Minibinder substitutions against a Methanosarcinaceae mobile element protein

The target is a mobile element protein from Methanosarcinaceae: MGTNRPIKFRILELFLDGEEHWNYEIVSKIQEEYNMKRNYGRDSINFDIIELASGGMLKDVEQKVDEEGIYKKGFLLHKYVITDFGKVRGSDACLRYV

The starting minibinder is: SNELNLSEEDKKKIKQTIKEQKKQVGGDAEPWLAVLHSKGKRYILWALFERKDGKFETIHTKIQLEANDDDEDSVSQYIIQ

The predicted pose of the binder on its target:
Amino acid sequence: MGTNRPIKFRILELFLDGEEHWNYEIVSKIQEEYNMKRNYGRDSINFDIIELASGGMLKDVEQKVDEEGIYKKGFLLHKYVITDFGKVRGSDACLRYV
Amino acid sequence: SNELNLSEEDKKKIKQTIKEQKKQVGGDAEPWLAVLHSKGKRYILWALFERKDGKFETIHTKIQLEANDDDEDSVSQYIIQ
């Protein structure tokens, strides 16, 4: 069931708890759920998160340098939280796949 | 291929987008870093600004570029400046 759901909808679902999440935490969960363990999959999932932010569904609330290489050493990590618009969009997606 | 060839027109669009982002943050803000994210023909410019009060803000903006990589599966990130 979860592997048939579009990845962007699942990302939004993970943010529906209203909590702040680092990009790499969400990427890791999606990689596991969709069996996308390679670097291309990791990078593609991160782009989906960035697209959601660019569309106003997620807000970037904190940044830090990835000194330890959790995602890509030397890159900037981002913490996101769902917006009100994102909650509406995510709730609609959940109803379609229930 | 994971290479992105930016034309001079594309570079101008990126600079203009950063100017527009600066206005959104506050005209006094100084850009510190911008990263262009690409997946196939889709592009998103992320930028980090320092406001005059010393607080930082970020903006994600969709951007239309003429750069076309025929590899629609490519996913890349490019540091601007």

All structures and binding outcomes here come from computation, not measurement.

Q: What does I44→L do to the starting binder?

A: The mutant is predicted to bind much more weakly, so the starting design remains the current lead. Binder I44, on strand 2, nestles against target helix residues F47, I50, E51 and S54. The leucine mutant cannot be placed reliably, so a need for isoleucine's shape, branched near the backbone, is only an inference.

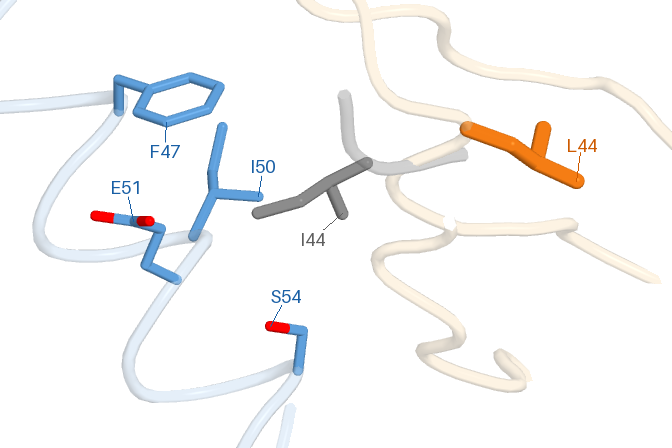
I44→L is overlaid on the earlier pose, with the old side chain gray, the new one orange and target F47, I50, E51 and S54 blue. Throughout, dashed lines are the polar contacts of just the one model drawn; the text goes by what most predictions agree on, which may be fewer bonds.

Q: How does W32→I + L33→R fare on strand 1?

A: It is predicted to bind more tightly and becomes the current lead. Position 32 makes no lasting target contact with either side chain, while R33 grazes target V65 and L76, which L33 does not. Arginine's reach may help, but neither substitution is tested alone.

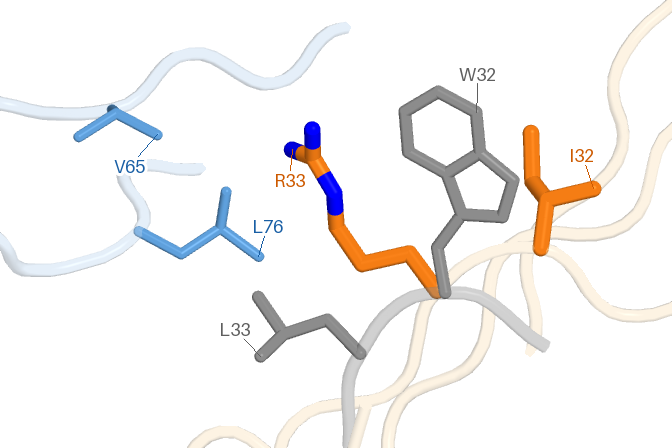
W32→I + L33→R is shown with target V65 and L76.

Q: What about R42→I + T58→I?

A: This mutant is predicted to bind far more weakly and is dropped. In the current lead, R42 on strand 2 rests on target F47 and forms a salt bridge with E51, while binder T58 on strand 3 hydrogen-bonds to target D60. Isoleucine cannot supply these polar interactions, a plausible cause, though the mutant's pose is uncertain and either substitution could be responsible.

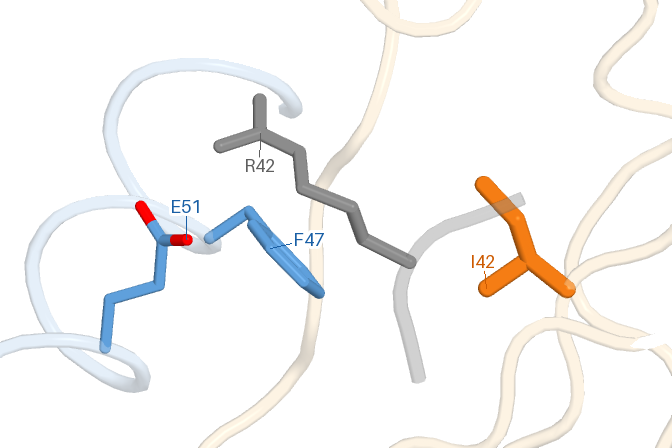
R42→I is overlaid on the earlier pose beside target F47 and E51.

Q: What follows from I32→K + F56→E?

A: The pair is predicted to bind more tightly, and both substitutions are kept. Position 32 still has no stable target contact, and E56 on strand 3 only brushes target Q63, where F56 made no steady contact. Both trade greasy side chains for charged ones, but the contacts do not explain the gain.

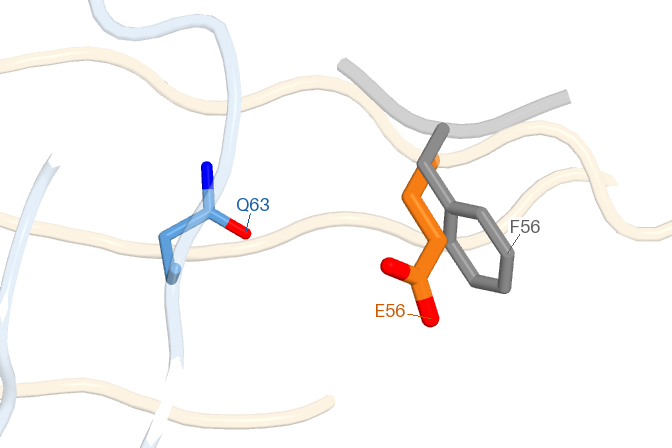
F56→E is shown beside target Q63.

Q: What happens with R42→Y?

A: With tyrosine, the design is predicted to bind more weakly, so R42 stays. The ring still lies against target F47, but the salt bridge to E51 disappears. Packing alone appears to be insufficient here.

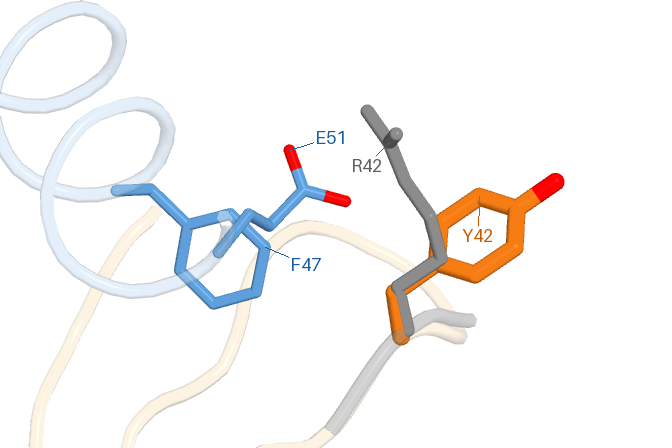
R42→Y is shown with target F47 and E51.

Q: And R42→K?

A: Predicted binding is about the same, and the current lead stands. Lysine preserves both the packing on target F47 and the salt bridge to E51. Arginine's closeness to the like-charged target K8 is gone, without evident benefit. Together, the mutants at 42 suggest that positive charge matters.

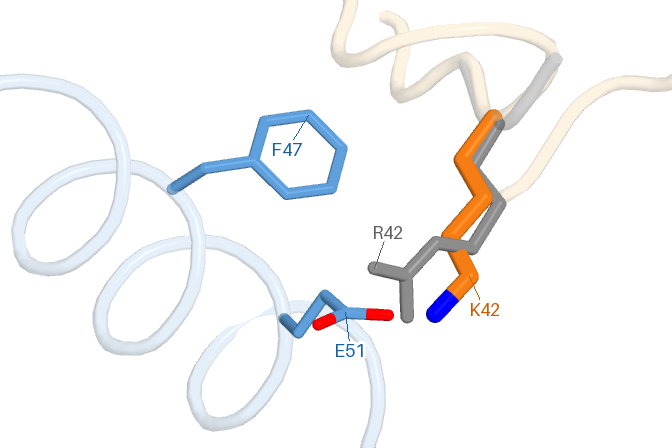
R42→K is shown with target F47 and E51.

Q: What does K39→R do on strand 1?

A: It leaves predicted binding essentially unchanged and is not kept. Both side chains touch target F47, but lysine's hydrogen bond to target S44 becomes simple packing. Elsewhere, binder H37 trades contact with target F47 for a hydrogen bond to H78, binder Q77 gains target L76, and binder V75 loses target Y40. These shifts may cancel out.

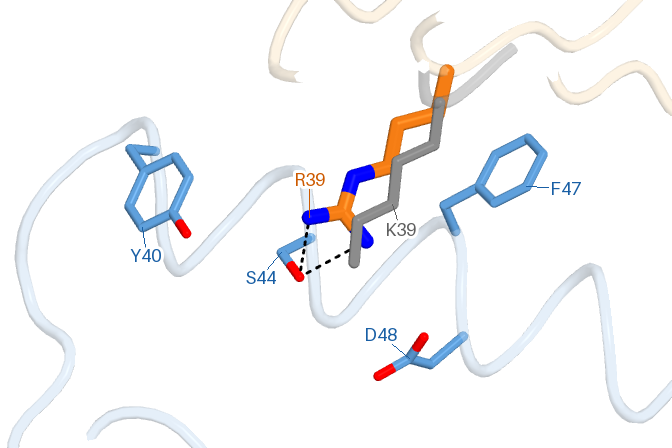
K39→R is shown with target Y40, S44, F47 and D48.

Q: How does the loop substitution D73→E compare?

A: The mutant is predicted to bind about as tightly as the current lead, which keeps D73. Either acid sits against target Y40, so the extra length seems to add nothing.

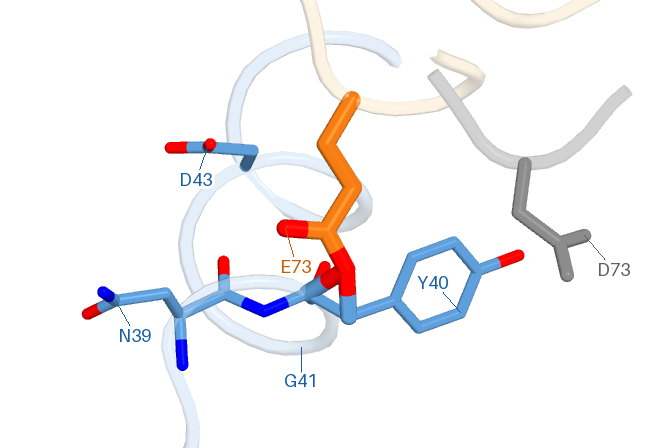
D73→E is shown near target N39, Y40, G41 and D43, with the old binder overlaid on the new pose.

Q: What is the effect of R33→K + L48→V?

A: The combination is predicted to bind more weakly and is set aside. Binder R33 lightly touches target V65 and L76, and binder L48 on strand 2 skims target Q63. Neither shorter replacement holds those contacts, so reach may matter at one position or both.

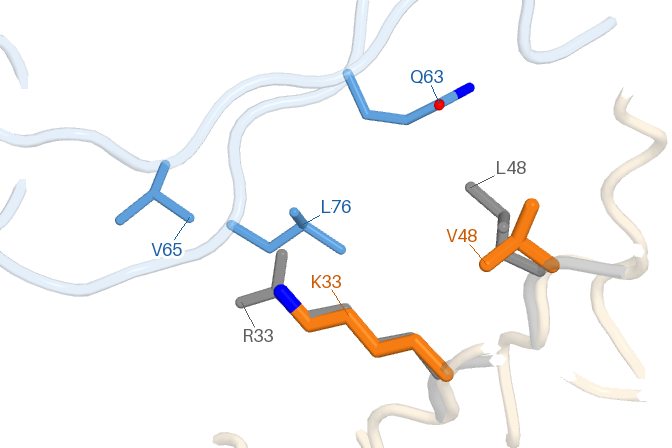
R33→K + L48→V is shown with target Q63, V65 and L76.

Q: What about D73→S?

A: Predicted binding hardly moves, and D73 again stays. Serine also rests against target Y40, suggesting that this loop contact depends little on charge or length.

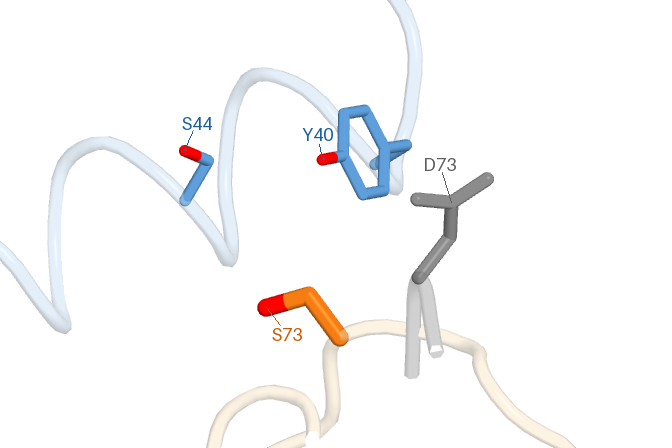
D73→S is shown near target Y40 and S44, with the old binder overlaid on the new pose.

Q: How does H37→Y fare on strand 1?

A: The mutant is predicted to bind more tightly and takes over as the current lead. Tyrosine retains histidine's contacts with target F47 and I50 and adds a hydrogen bond to target H78. That bond may contribute, as may a larger ring covering the hydrophobic patch.

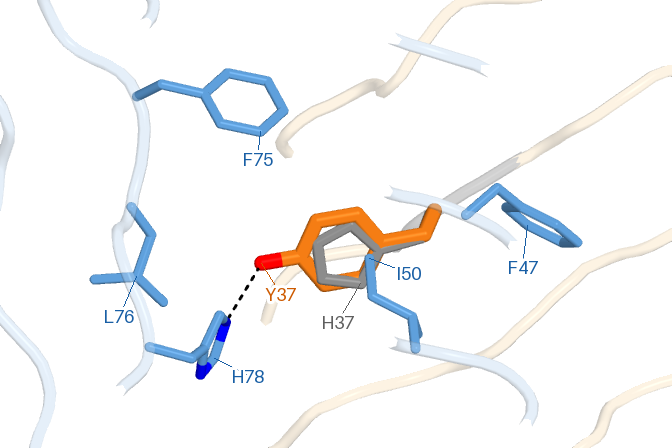
H37→Y is shown with target F47, I50, F75, L76 and H78.

Q: What comes of K39→V + W46→V?

A: No clear change in binding is predicted, so neither is adopted. V39 keeps contact with target F47 but cannot hydrogen-bond to S44. On strand 2, W46 hydrogen-bonds to target D60 and leans on Q63, L76 and H78, whereas V46 meets only target I50.

Meanwhile, binder R33 settles onto target V65 and L76 and bonds to the G74 backbone. Binder Y37 loses its bond to target H78, and binder H60 and D73 stop packing against target Y80 and Y40, respectively. Gains and losses may balance.

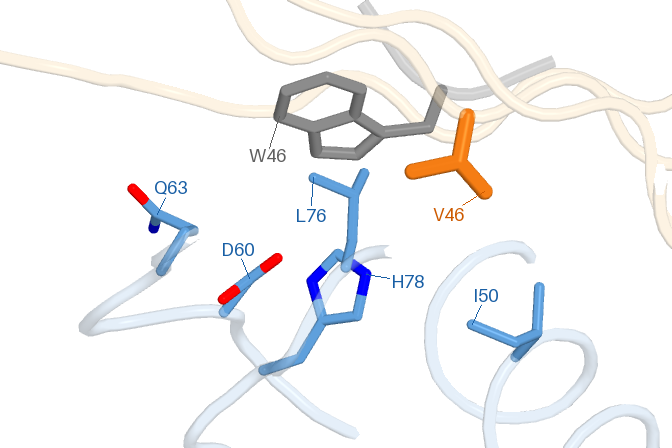
W46→V is shown with target I50, D60, Q63, L76 and H78.

Q: What does W46→T do alone?

A: This design is predicted to bind more tightly, and T46 is carried forward. Threonine gives up tryptophan's bond to target D60 and only grazes I50, L76 and H78. Binder R33 again engages target V65, L76 and the G74 backbone. Hydrogen bonds from binder Y37 to target H78 and binder T58 to target D60 vanish, as does binder I44's contact with target S54.

Removing the bulky ring may let the sheet seat differently. Valine accompanies a similar shift without a gain, but its pairing with K39→V prevents a direct comparison.

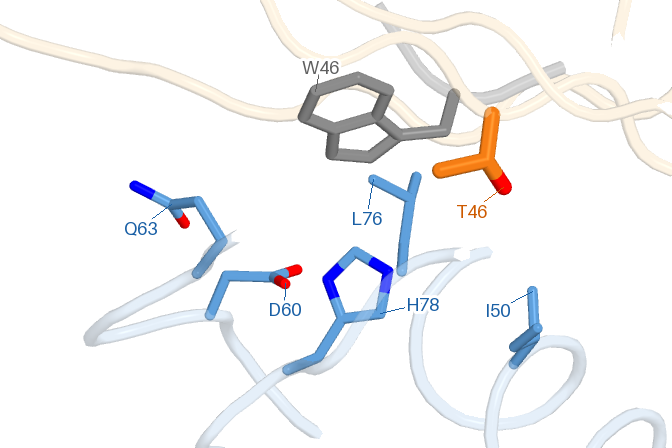
W46→T is shown with target I50, D60, Q63, L76 and H78.

Q: What happens with I63→V + I79→S?

A: The mutant is predicted to bind more weakly, leaving the current lead in place. Loop position 63 has no persistent target contact either way. On strand 4, I79 covers target G74 and F75, while serine reaches only F75. Binder K62 also loses contact with target S54.

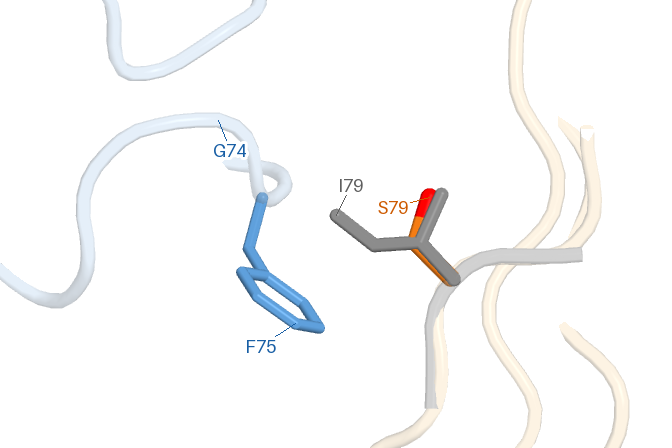
I79→S from the double mutant is shown with target G74 and F75.

Q: And I79→S by itself?

A: It too is predicted to bind more weakly, so I79 stays. Contact with target G74 is again lost. This substitution is enough to cause a decline, probably because small, polar serine covers the surface less well than isoleucine.

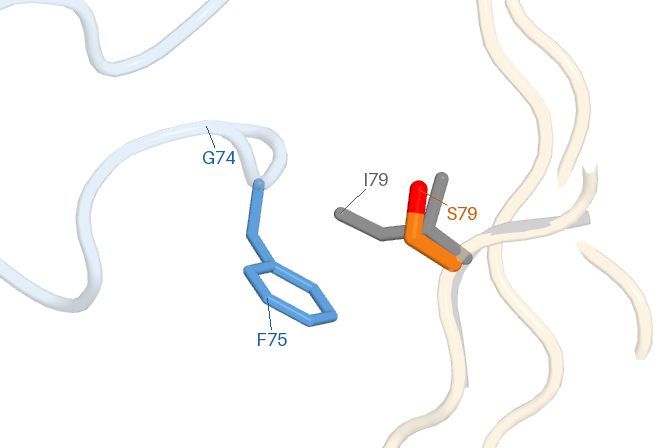
I79→S is shown with target G74 and F75.

Q: How does H60→Y compare on strand 3?

A: The two designs are predicted to bind similarly, and H60 is retained. Histidine already touches target I50 and S54 and hydrogen-bonds to D60 and Y80. Tyrosine keeps these, adding packing against target A53 and D60 and a bond to H78. However, binder E56 loses its backbone bond to target Q63, and binder T58 and K62 no longer pack against target D60 and S54, respectively. The larger ring may gain at its neighbours' expense.

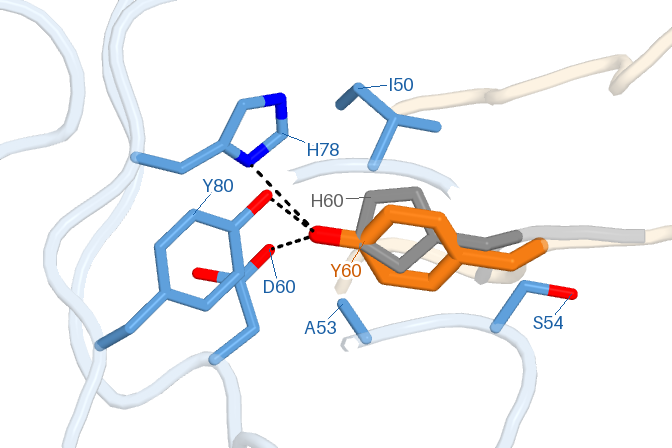
H60→Y is shown with target I50, A53, S54, D60, H78 and Y80.

The best design overall carries W32→K + L33→R + H37→Y + W46→T + F56→E. It has a confidently modelled interface and is predicted to bind much more tightly than the start.

Its sequence is: SNELNLSEEDKKKIKQTIKEQKKQVGGDAEPKRAVLYSKGKRYILTALFERKDGKEETIHTKIQLEANDDDEDSVSQYIIQ

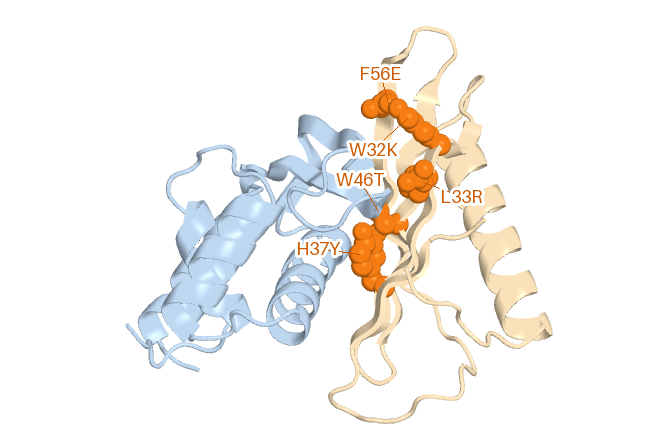
The final complex shows the target in pale blue and the binder in pale orange, with side chains that differ from the start as orange spheres.

Q: What does this target want from a binder?

A: The predictions favor covering the target's helical F47 and I50 patch with tyrosine at binder position 37 and isoleucine at 44, flanked by arginine or lysine at 42 to pair with target E51. Against the target's strands, they favor hydrophobic I79 on target G74 and F75, and small threonine over tryptophan at 46. Binder R33 and L48 both reach target L76, although their separate contributions are untested.

Polar contacts complete the modelled interface: binder K39 with target S44 and D48, binder T58 with target Q63, binder H60 with target D60 and Y80, and binder Q77 with target D43 and Y71. Position 39 tolerates arginine, 60 tyrosine, and 73 glutamate or serine.

The predictions argue against leucine at 44, an uncharged residue at 42, serine at 79, and shortening 33 and 48 together.